# Mutating a minibinder against an HTH crp-type protein

The target is an HTH crp-type domain-containing protein from Alphaproteobacteria.

Target sequence: MADPTNGLSLWLDRLVLRSPLGVEEREAVLGLPGKVESIRANRDFVRLGEKVDRSCLILSGMAGRFGQARSGERLTTAIHISGDMADLHSAVLPTAASALQSMGETVIYRIPHRAIMEASGRYPALAQAFWRDCTVDAAILSQWSLTNARQTAIGRIAHLLAELSVRFGVGRGRDDMEFEFPLTQIQFGDATNLTAVHVNRMLRHLREAGVVAIKDRRVRVLDWKRLCAAADFDPTYLHLHQAD

Starting minibinder: MSFVEEVRKLFKKNGISSESAEILAEQIEEVAERIKKNPTPPNIVALIVLKVELGVIVSQVMKKKKKKKKKKK

Here is the predicted structure of the unmutated complex.
């Protein structure tokens, strides 16, 4: 079973890139209580309309956020990776407006809202870090809407891969970066508003150009610069700035 | 007319429904009332996040409506 300390540490790494946190605040994050749960692939772990009393940190694997856009139709509004708090905002608004579903085998850490609110109430700097984390989730969704409206098919696919690379790399994309990518071509298409066939064709193009390699449900970035160029990628919206 | 009723009216006028959009609209109204009583940073951030998510859902619903019209031509 995945160690919650590693996932909390990954989340903290992202928080500190955006927000100044001292030792006491960092220790408060690492000490957050919770319950570890293993989720089989393609299972909802928060249902649309469910009232929840815990927020879910992704310890390993990958989850999608799905809103209902029409009767019987789902819209993918986020992909959550290890170290993401998939629904931190539920601490303030506990009725789920979107479902959270595992996309591959996923391990989550369900953190009580009471603990989140207590930590943020005790440490004002931590409250601001949590608010900024939620704002970045919204910025990512806004960027996906822009990318899907304005980019070519290959640009949309490259953009999602580049974004995930920076998110997995905690602010840094680079050559030879590799990350778990359990999404099916259908799931990838849903995130980019493309058919599975079109996704497959564009991924083949990127592979043949030597930009990425995809094998055994993992993506390896072979040429970060060319991936960024294909995506017209600007990571500013992620607010994962590094000092040097 | 409440914001929830405006959203429902817009969707009904276009012959569509979205449970997510209705929940988001209700949450926006709830948070707006909290802000009127006591504006706190968590509630202000919550409002921003909710509005972005609702805006994306509405945009996608309206885009699919346009695609349907074009296909009929």

All structures here are computed, and the effects on binding are estimates that have not been tested in the lab.

## Along the binder's helices 2 and 3

The first candidate changed Q to V at position 27 and V to W at position 45. Under these mutations, predicted binding was worse, and no reliable pose emerged. In the starting design, Q27 had hydrogen-bonded to the target's T95 backbone, while V45 rested against the target's W131. Valine cannot make that side-chain bond and tryptophan may have been too bulky, but their effects could not be separated.

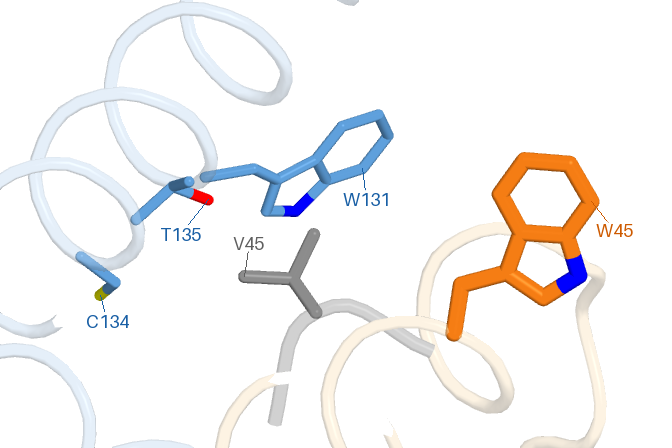
V to W at position 45, laid onto the earlier design's pose near target W131, C134 and T135, with the old side chain gray, the new one orange and target residues blue. Only one of the repeated predictions is pictured each time, with dashes for its possible hydrogen bonds; a bond that most other predictions lack is treated as absent in the text.

Next came I to M at position 23. Modeled binding strength seemed lower than for the current lead, still the starting design, and the complex could not be placed with confidence. I23 had touched the target's A97 from helix 2, and a longer, more flexible methionine perhaps fitted there less neatly.

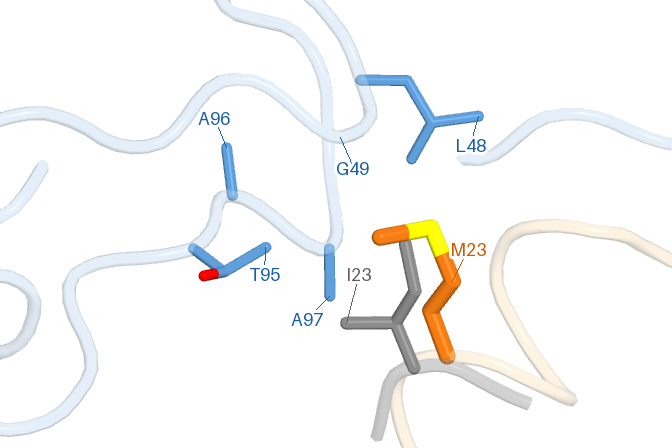
I to M at position 23, with target L48, T95 and A97.

Changing V to I at position 49 and V to Y at position 61 seemed to diminish predicted affinity. V49 had sat against the target's C134 and A138, whereas V61 only grazed its A69. With no dependable pose for the variant, the cause remained unclear.

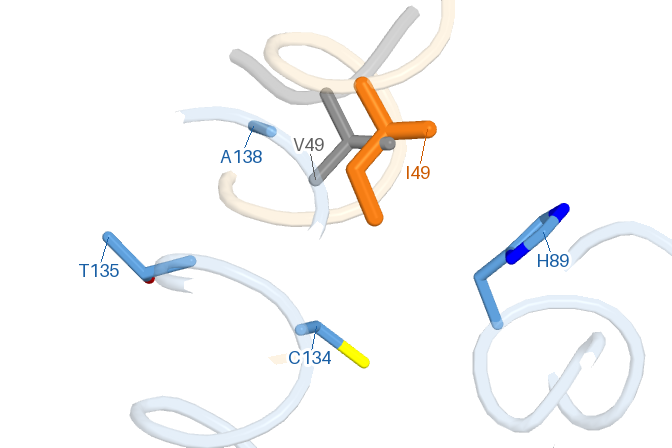
V to I at position 49, with target H89, C134 and A138.

With P to L at position 41 and V to Y at position 49, computed binding was far better. L41 kept proline's contact with the target's W131 and added its Q128. Y49 held on to target C134 and A138, extended to H89, D137 and L141, and hydrogen-bonded to R65. The binder's E53 also gained a salt bridge with R65. Tyrosine plausibly suited a site with room for a ring and a polar partner for its hydroxyl, although leucine may have shared the credit. This candidate became the current lead.

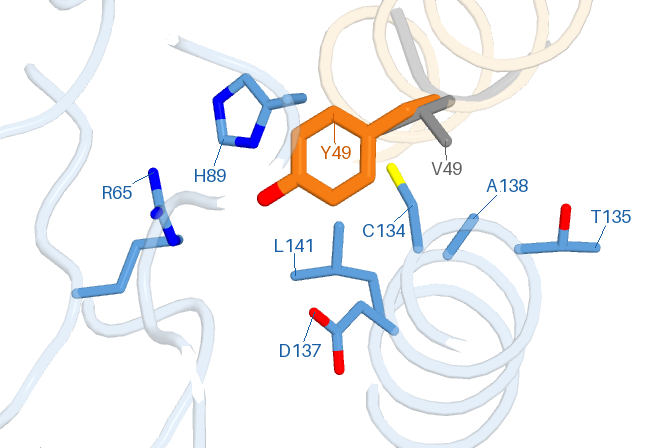
V to Y at position 49, with target R65, H89, C134, D137, A138 and L141.

## The binder's loop and helix 3

Another candidate combined S to L at position 18 with E to Q at position 53. Its predicted binding strength seemed far lower than the current lead's, and it had no convincing pose. S18, in the loop before helix 2, had hydrogen-bonded to the target's Q68 backbone, and E53 had engaged target R65 and S98. Leucine lacks the hydroxyl and glutamine lacks the charge, so either loss could have mattered.

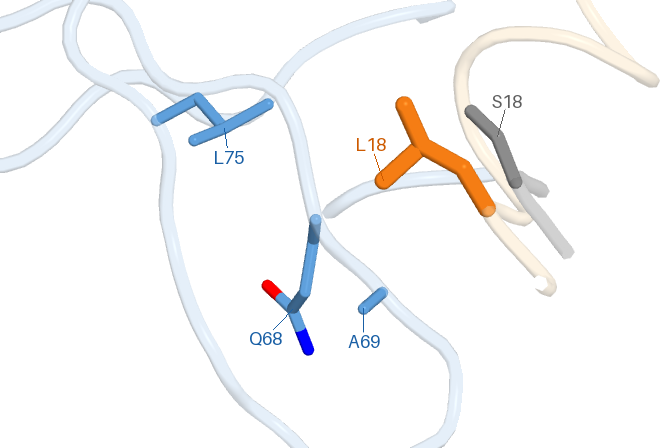
S to L at position 18, with target Q68, A69 and L75.

Swapping P to F at position 42 and Y to W at position 49 seemed to reduce modeled affinity. F42 touched the target's M117 and W131, just as proline had. W49 filled much the same site as tyrosine but lost the hydrogen bond to target R65 and the contact with C134. That suggested an aromatic ring alone was not enough, though F42 could also have contributed.

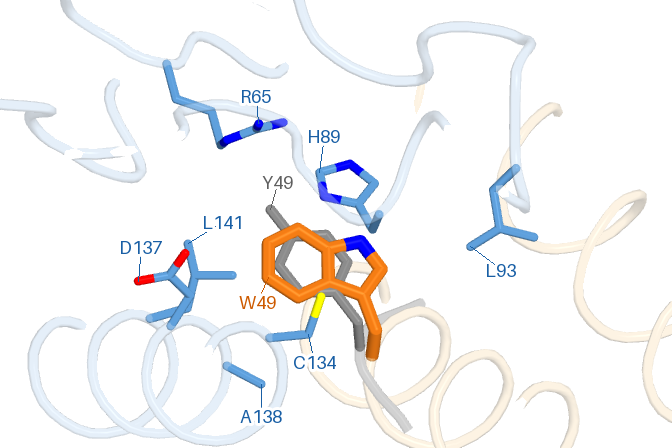
Y to W at position 49, with target R65, H89, C134 and L141.

Under L to D at position 41, binding was predicted to be worse. Leucine had covered the target's Q128 and W131, but aspartate reached only W131. A short, charged side chain was probably a poor partner for this aromatic surface.

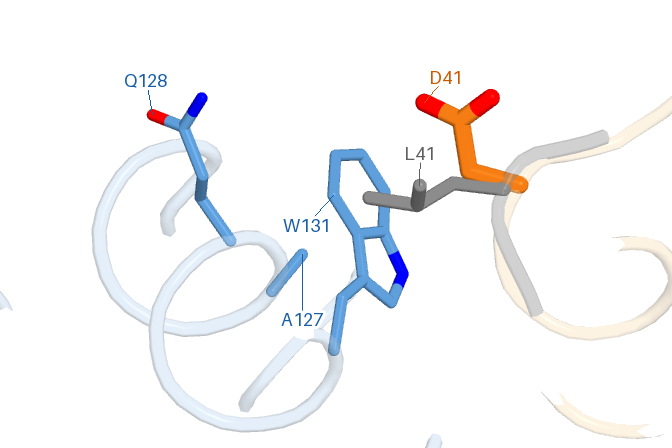
L to D at position 41, with target A127, Q128 and W131.

For S to D at position 17 together with S to Y at position 20, computed binding strength seemed far below the current lead's, with no trustworthy pose. S17 had bonded to the target's R70 backbone to backbone. S20 had nestled against target G67 and Q68, hydrogen-bonding to the backbones of Q68 and A97. Such close quarters probably left little room for tyrosine, although the aspartate was not tested separately.

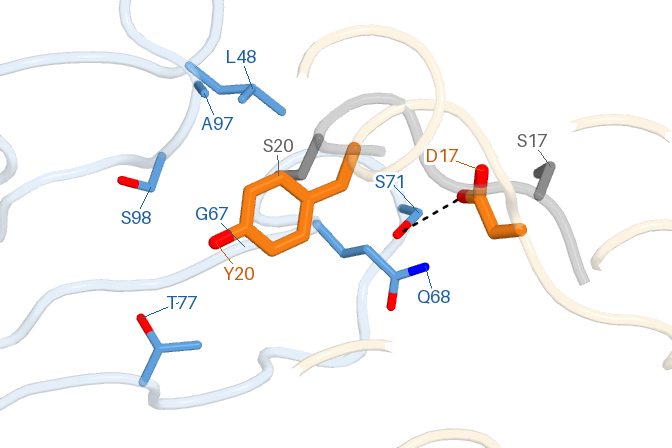
S to Y at position 20 and S to D at position 17, with target G67, Q68, S71 and A97.

## Around the target's strands and loops

The pair S to H at position 59 and Q to K at position 60 seemed to enhance predicted affinity. H59 merely brushed the target's S145 and A149. K60 kept glutamine's contact with target L75, added T77, and hydrogen-bonded to N193 and the T76 backbone. Lysine's long chain can lie along a strand while its amino group reaches polar partners, making it the likelier contributor. Both mutations were carried forward in the new current lead.

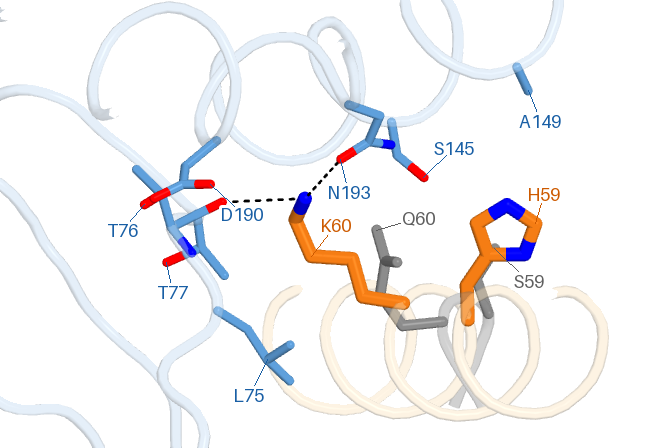
Q to K at position 60 and S to H at position 59, with target L75, T76, T77, S145 and N193.

With S to H at position 20 and V to F at position 52, modeled binding was far worse, and the pose became uncertain. S20 had been bonded to the target's backbone, while V52 fitted against target A138, L141 and S142. Either ring could have crowded its site. As with tyrosine earlier, the result hinted that position 20 needed to stay small, without proving it.

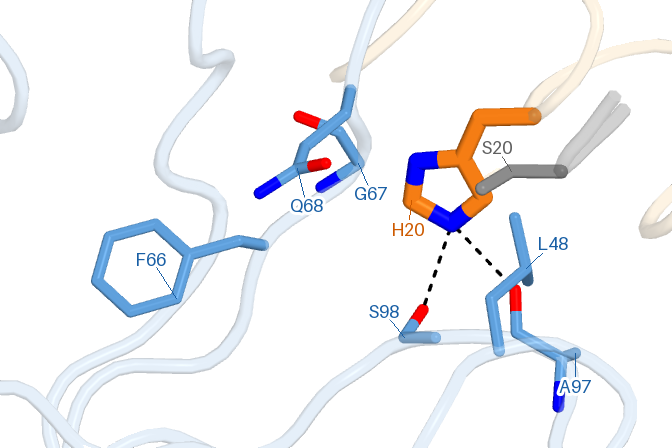
S to H at position 20, with target G67, Q68, A97 and S98.

A candidate with I to L at position 23 and I to Y at position 57 seemed level with the current lead in predicted binding strength. L23 preserved isoleucine's contacts with the target's L48 and A97. Y57 went from slight contact to resting on target G67 and L75 and hydrogen-bonding to the Q68 backbone. Other contacts came and went, and the additions brought no clear benefit, so neither mutation was kept.

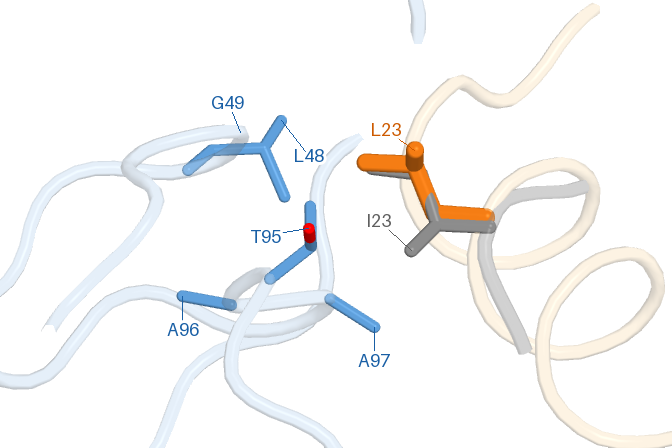
I to L at position 23, with target L48, T95 and A97.

Changing Q to A at position 27 and K to D at position 67 seemed to leave computed affinity intact. A27 still touched the target's L93 but gave up the hydrogen bond to its T95 backbone, suggesting that bond was dispensable. The binder's K67 had only skimmed target N193, and aspartate made no lasting contact. The current lead stayed as it was.

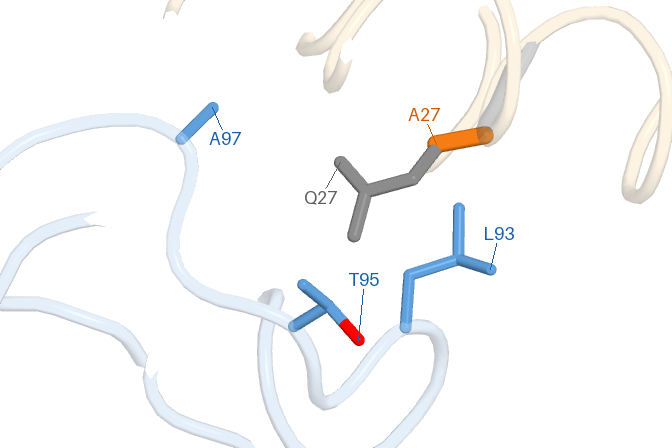
Q to A at position 27, with target L93, T95 and A97.

## Helix 3 and its neighbors

Under V to L at position 56, predicted binding was worse. Leucine retained the target's T77 and L141 and added S145, but the binder's P42 lost target M117 and its Y49 lost target C134. The larger side chain may have nudged helix 3 out of its preferred seat.

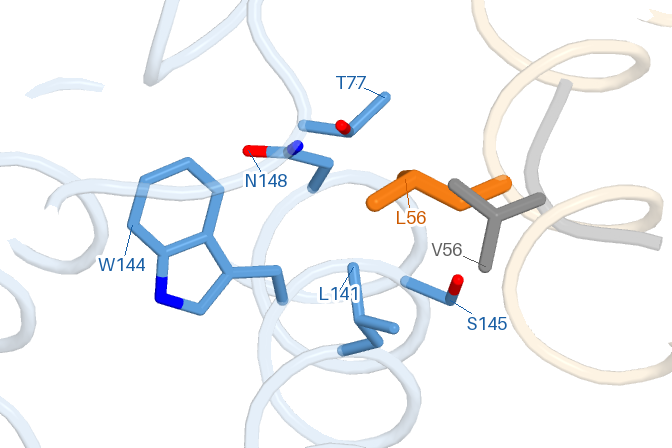
V to L at position 56, with target T77, L141 and S145.

With S to P at position 17 and K to I at position 63, modeled binding strength seemed lower than for the current lead. P17 kept serine's backbone bond and packing with the target's R70, and position 63 stayed peripheral. The binder's P42 slipped away from target M117, but the contacts offered no clear explanation.

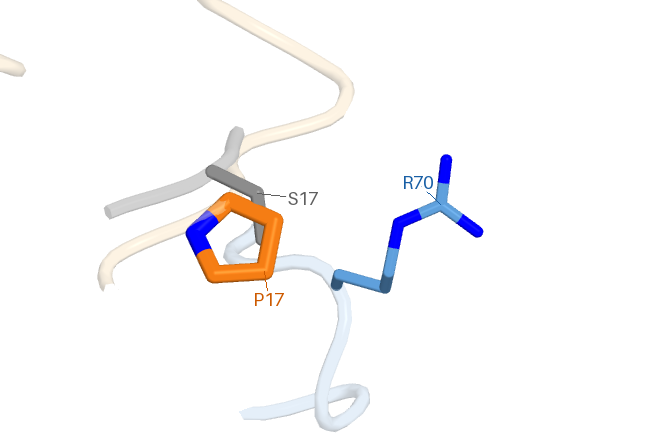
S to P at position 17, with target R70.

On its own, V to A at position 45 seemed to enhance predicted affinity. Alanine still met the target's W131 and C134, while the binder's L41 gained target A127 and its I48 gained target T135. A smaller side chain that also favors helices may have let helix 3 settle closer, consistent with the poorer showing of the earlier candidate carrying W45. This became the current lead.

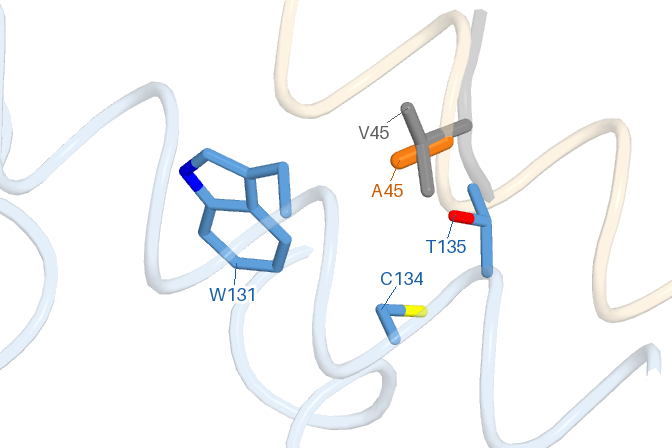
V to A at position 45, with target W131, C134 and T135.

Under L to W at position 24 and E to K at position 30, computed binding was far worse. W24 touched the target's A97 as leucine had, and K30 lost glutamate's faint contact with target L93. The binder's K12 and G15 picked up bonds to target R70, but its S18 and E19 lost bonds to target Q68, and its S20 left target G67. Tryptophan's bulk may have displaced this segment, though the charge reversal could not be excluded.

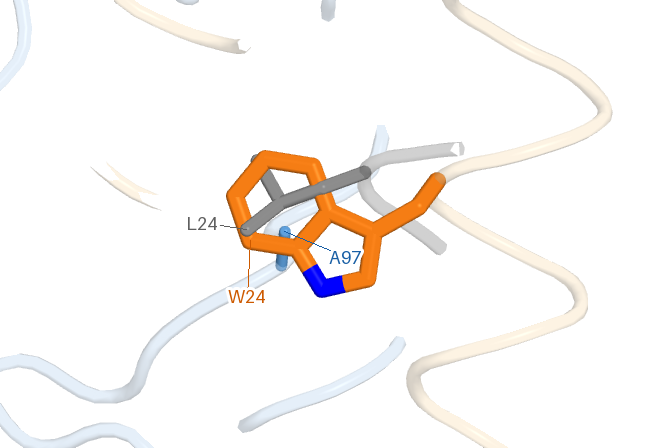
L to W at position 24, with target A97.

For I to V at position 57 and K to R at position 68, predicted binding strength seemed level with the current lead. V57, like isoleucine, made only glancing contact with the target's L75 and T77. R68 formed a salt bridge with target E73, perhaps too exposed to add much. Neither mutation was retained.

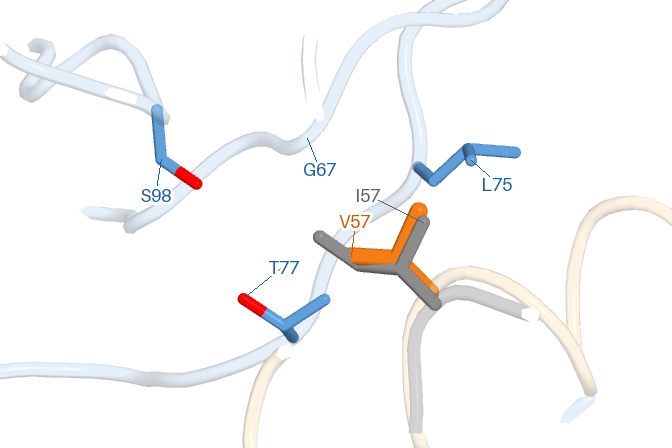
I to V at position 57, with target G67, L75 and T77.

## What this target wants from a binder

The best design carried L41, A45, Y49, H59 and K60. It was predicted to bind far better than the starting design, with a confidently modeled interface.

Final sequence: MSFVEEVRKLFKKNGISSESAEILAEQIEEVAERIKKNPTLPNIAALIYLKVELGVIVHKVMKKKKKKKKKKK

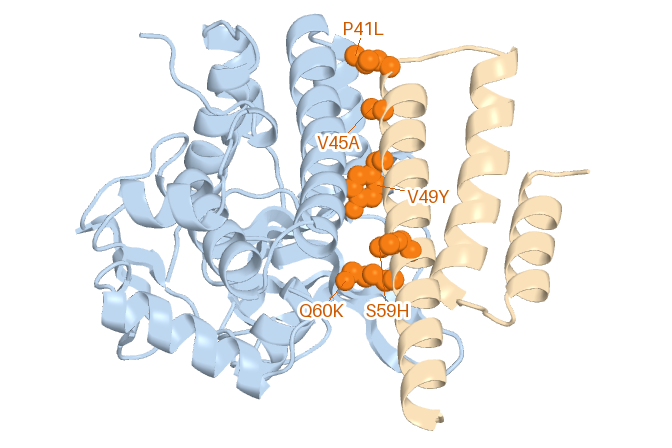
The whole final complex, with the target pale blue, the binder pale orange and side chains that differ from the start as orange spheres.

Along the binder's helix 3, the predictions favored leucine over aspartate at position 41 and a small alanine at 45, both against the target's W131, and valine over leucine at 56. With less certainty, because mutations came in pairs, they favored tyrosine at 49 and glutamate at 53, both engaging target R65, a compact valine at 52, and lysine at 60 reaching target T76 and N193.

In the loop and helix 2, the models favored keeping serines at 18 and 20 to bond with the target's Q68 backbone, and branched aliphatic side chains at 23 and 24 against its A97. Positions 27, 57, 67 and 68 appeared more tolerant.

The predictions argued against methionine at 23, against removing the polar partners of target R65, and against large rings at 20, 24, 45 or 52, although each of those rings arrived with another mutation. Overall, they favored side chains sized to their sites, since extra contacts alone did not reliably help.